Designing a nanobody against a Bacillus nucleoside 2-deoxyribosyltransferase

The nanobody covers a largely helical surface of this Bacillus enzyme, formed by a helix near the start of the chain, another near the end, and neighboring loops. Oily side chains lie there among polar and charged ones. Every structure and binding outcome here comes from computation, not experiment.

Target sequence: MKFYIASSFQNRDLVRVATFLFSQNDFIQAYDWTMNEKAATFEELRYIGEEAKQGIMDADFVVMILPAGKGSHLELGMAMALNKRIYLYSPDEDIYHMDKTITYYFLPELRPFVGQLADFISFVIKCENNNVVLH

Starting nanobody sequence: QVQLQESGGGLVQAGGSLRLSCAASGSISNFNLLDWDRQAPGKQRELVATISSKGNTLYADSVKGRFTISRDNAKNTVYLQMNSLKPEDTAVYYCNAIKLTIDEPATDYWGQGTQVTVSS

Residues are numbered sequentially along each chain, not by an antibody scheme. Each round makes one or more swaps in the nanobody and is compared with the working design, the best so far.

What happens when N56L in the CDR2 loop is paired with P105K in CDR3? The pair is predicted to destabilize the complex severely. The binder's Asn56 hydrogen-bonds to the backbone of target Val114, which a leucine side chain cannot do, while its Pro105 only grazes target Gln24 and Asn25. The variant cannot be placed reliably, and neither swap can be blamed individually.

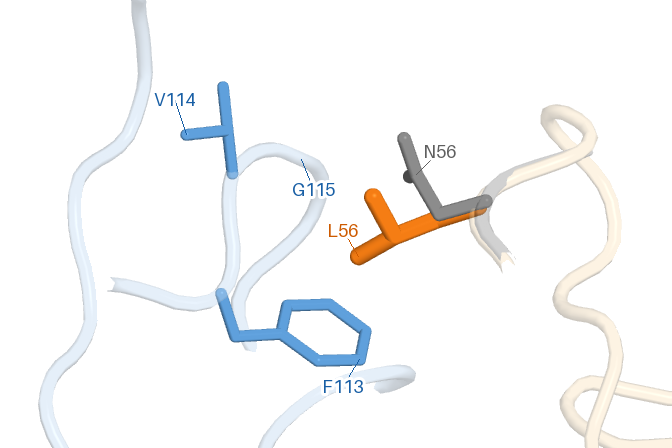
N56L is overlaid on the earlier pose near Phe113, Val114 and Gly115, with the old side chain gray, the new one orange and target residues blue. Each close-up shows one of several predicted models, with close polar atoms joined by dashes; some don't hold up in repeat predictions, and the text doesn't count them.

How does S53W in CDR2 fare? It is expected to reduce affinity sharply. The binder's Ser53 hydrogen-bonds to target Gln116 and Asp119, and with tryptophan no dependable binding mode emerges. A rigid, mostly nonpolar ring system may fit poorly against these polar partners.

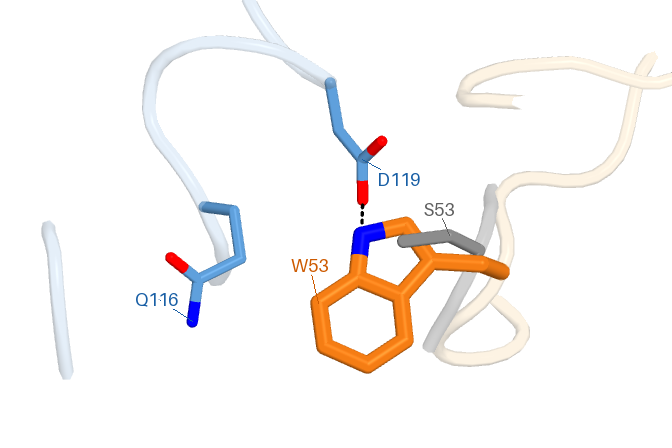
S53W is shown with target Gln116 and Asp119.

What about D35H in CDR1 together with N56D? This variant is expected to be a much weaker binder, and its position on the target is uncertain. Histidine gives up the negative charge with which binder Asp35 forms a salt bridge to target Lys126. Aspartate at 56 cannot donate a hydrogen bond to the target's backbone as asparagine can. Either change could contribute.

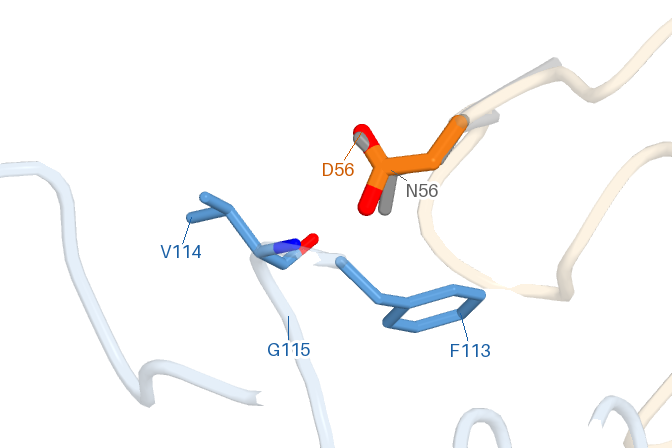
N56D is overlaid on the earlier pose near target Phe113, Val114 and Gly115.

What does T50M do in CDR2? Predicted affinity is essentially unchanged. The binder's Thr50 rests against target Phe123, and the longer methionine also reaches Lys126 and Leu134. There seems to be room for it, but the added contact brings no clear benefit, so threonine stays.

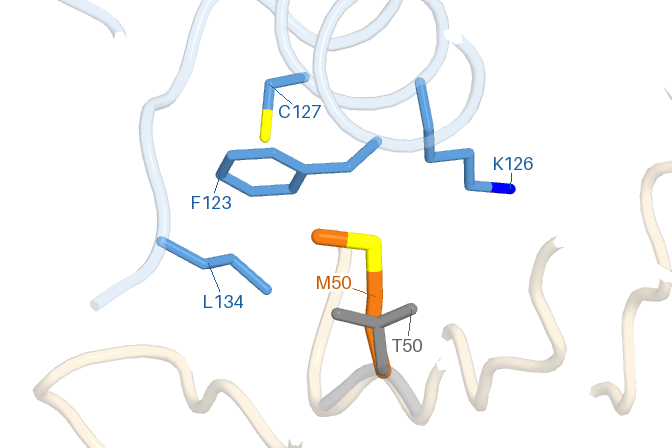
T50M is shown with target Phe123, Lys126, Cys127 and Leu134.

How does N56Y perform alongside I102L in CDR3? The combination is predicted to stabilize the complex. Binder Tyr56 trades the hydrogen bond to target Val114 for one to the backbone of Pro112, and lies against Phe113 and Val114. Where binder Ile102 only brushed the target, leucine settles against Phe20 and Leu21 and makes a backbone hydrogen bond to Gln24. Better coverage of oily surface at either site could explain the gain. Both swaps enter the working design.

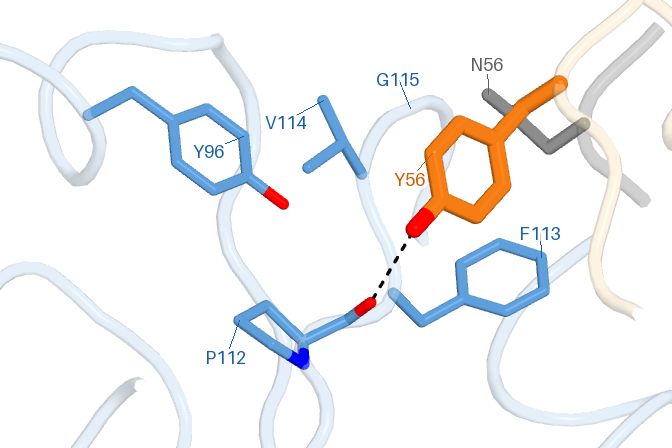
N56Y is shown with target Tyr96, Pro112, Phe113, Val114 and Gly115.

What follows from D103L and P105Y, both in CDR3? Together they are computed to be highly unfavorable. The binder's Asp103 and Pro105 make only glancing contact around target Gln24, and the variant finds no trustworthy pose. The contacts do not explain this, though losing a charge and a rigid proline might alter the loop's shape.

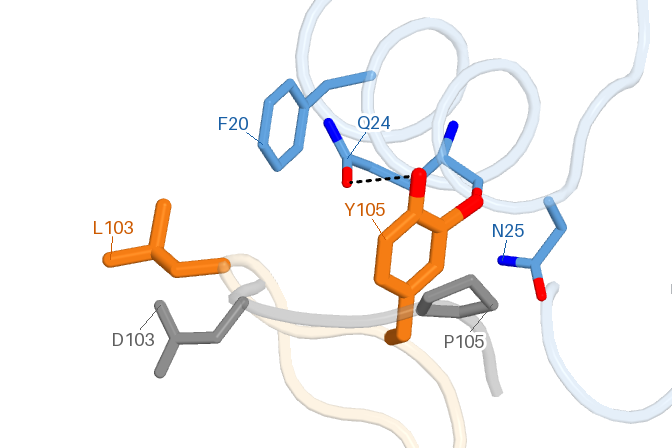
D103L and P105Y are shown with target Phe20, Gln24 and Asn25.

Where do D35E and the CDR2 swap Y59I lead? They are expected to reduce affinity greatly, leaving no credible docked arrangement. Glutamate keeps the charge of binder Asp35 but adds length, which might misalign the salt bridge to target Lys126. Binder Tyr59 bonds to target Arg111 through its backbone, which a branched isoleucine could shift. The two effects cannot be separated.

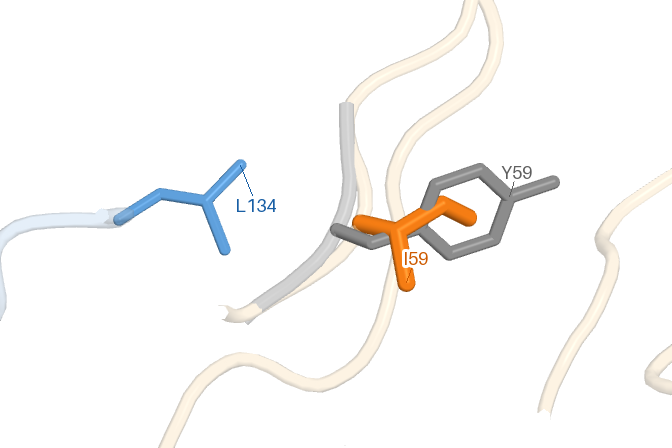
Y59I is overlaid on the earlier pose near target Leu134.

What is the effect of A106L in CDR3? It is expected to enhance affinity. Leucine keeps the backbone hydrogen bond that binder Ala106 makes to target Asn25 and adds packing against Ser122 and Ile125. Some contacts shift elsewhere, but the likely explanation is that it fills space along the target helix that alanine leaves empty. The swap is carried forward.

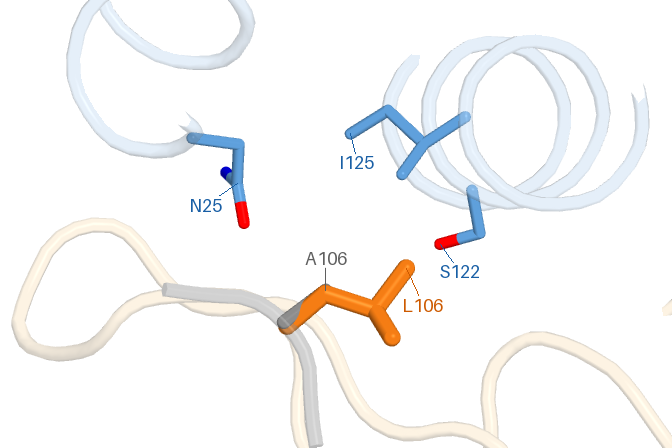
A106L is shown with target Asn25, Ser122 and Ile125.

How does the nearby L100Y turn out? It is predicted to destabilize the complex markedly. Binder Leu100 nestles against target Leu21, Ile121 and Ser122. Tyrosine still touches Leu21 and hydrogen-bonds to its backbone and to Gln24 and Asn25, but it leaves Ile121 and Ser122, while binder Leu102 loses target Phe20. The new polar bonds apparently cannot repay the lost nonpolar fit.

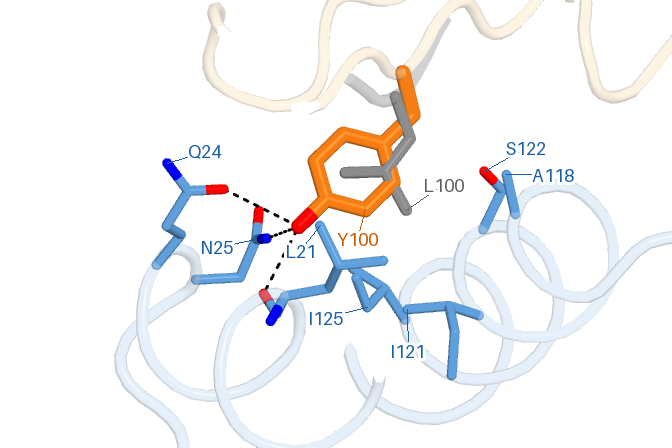
L100Y is shown with target Leu21, Gln24, Asn25, Ala118, Ile121, Ser122 and Ile125.

What comes of S53R with E104D in CDR3? The pair is computed to be about neutral and is not kept. Binder Arg53 retains serine's backbone hydrogen bond to target Asp119, adds a salt bridge to it and bonds to Gln116. Binder position 104 skims target Gln24 with either acid. Since arginine is accommodated, tryptophan's trouble at 53 probably lies in shape or polarity more than size alone.

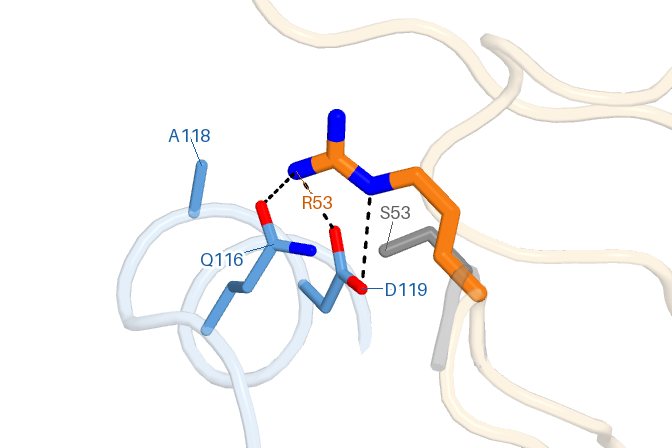
S53R is shown with target Gln116, Ala118 and Asp119.

How do L33Y in CDR1 and L106G work out? The result is expected to be a far weaker binder, with no well-defined pose. Binder Leu33 sits against target Asp119, Ser122 and Phe123, where tyrosine may be crowded. Glycine at 106 removes the side chain that covers target Ser122 and Ile125, and may loosen the loop. Either or both could be responsible.

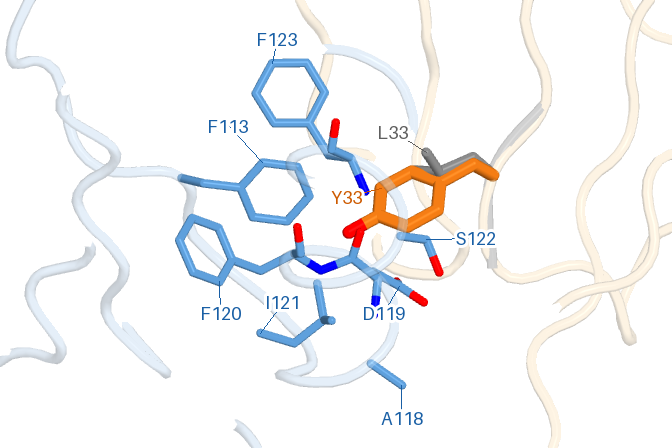
L33Y is overlaid on the earlier pose near target Phe113 and Ala118 through Phe123.

What does P105K do on its own? The complex is predicted to be about as stable as before. Lysine keeps binder Pro105's contact with target Gln24 and adds a salt bridge to Asp26, perhaps too exposed to water to matter much. Proline stays, although it is evidently not essential in this design.

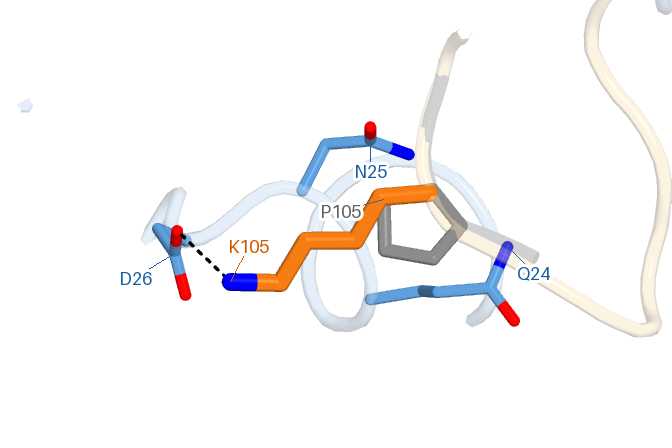
P105K is shown with target Gln24, Asn25 and Asp26.

What happens with Y56L and L58N, both in CDR2? This variant is expected to be a stronger binder, and it becomes the working design. Binder Leu56 keeps contact with target Phe113 but gives up tyrosine's packing on Val114 and its hydrogen bonds to Arg111 and Pro112. Binder Asn58 now bonds to Arg111, leaving Phe113 but staying against Phe123, Leu134 and His135. Binder Lys64 also no longer sits near the like charge of target Arg111.

The two positions may divide the polar and oily roles better this way, though neither swap is isolated. Leu56 and Lys105, so costly together in the first round, are each tolerated in a later setting, which suggests that context matters.

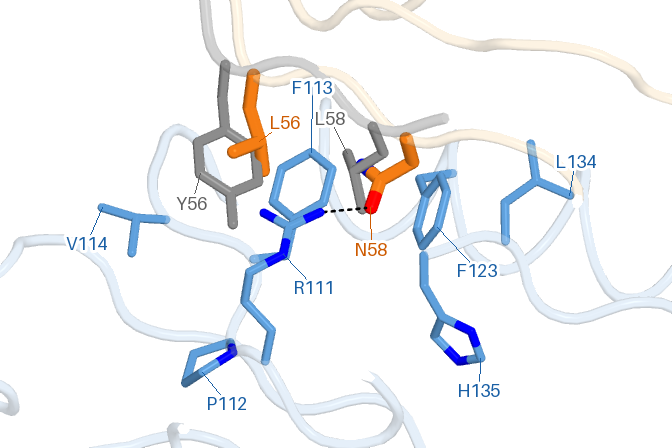
Y56L and L58N are shown with target Arg111 through Val114, Phe123, Leu134 and His135.

How about D35N with E104Q? Expected affinity hardly moves, and the pair is set aside. Binder Asn35 still lies against target Lys126 without the salt bridge, and Gln104 remains at the fringe of target Gln24. Histidine and glutamate at 35 both appear in much poorer pairs, so aspartate's size and shape may matter more than its charge.

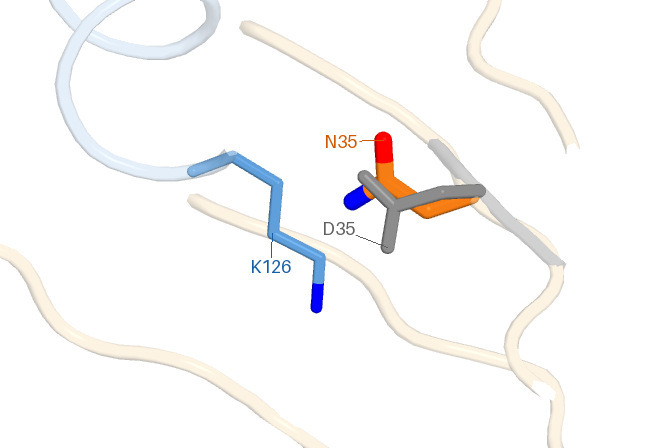
D35N is shown with target Lys126.

What does Y59K change? It is computed to make little difference, so tyrosine remains. Binder position 59 now hydrogen-bonds to target His135 backbone to backbone, which lysine does equally well, although binder Lys64 loses its own bond to His135. The aromatic ring appears dispensable here.

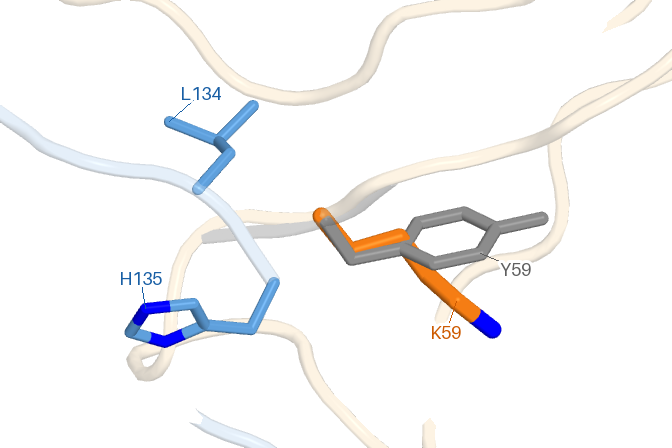
Y59K is shown with target Leu134 and His135.

The best design overall differs from the start by N56L, L58N, I102L and A106L. It has a confidently modelled interface and is expected to be a much stronger binder than the starting nanobody.

Final nanobody sequence: QVQLQESGGGLVQAGGSLRLSCAASGSISNFNLLDWDRQAPGKQRELVATISSKGLTNYADSVKGRFTISRDNAKNTVYLQMNSLKPEDTAVYYCNAIKLTLDEPLTDYWGQGTQVTVSS

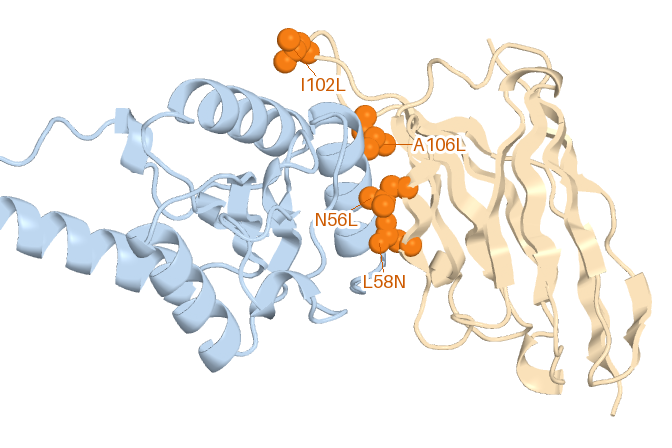
The final complex is shown with the target pale blue, the binder pale orange and side chains that differ from the start as orange spheres.

What, then, does this target want from a binder? The predictions favor leucines at binder positions 100, 102 and 106, covering the target's oily Phe20, Leu21, Ile121 and Ile125, while the loop's backbone bonds to Gln24 and Asn25. The evidence is most direct at 100 and 106. In CDR2, they favor Leu56 against target Phe113 combined with Asn58 bonding to Arg111, and a polar side chain such as serine at 53 facing Asp119.

In the favored model, binder Leu33 and Thr50 cover target Phe123, and binder Asp35, Asp37 and Asn96 surround target Lys126. A compact aspartate or asparagine suits position 35.

The predictions argue against tryptophan at 53 and tyrosine at 100, and, less certainly because they come in pairs, against tyrosine at 33, glycine at 106, histidine or glutamate at 35, and the other swaps in the poorly faring pairs that are never tolerated elsewhere. Added salt bridges bring no clear computed gain, whereas well-fitted nonpolar packing with backbone hydrogen bonds preserved is what the predictions most often reward.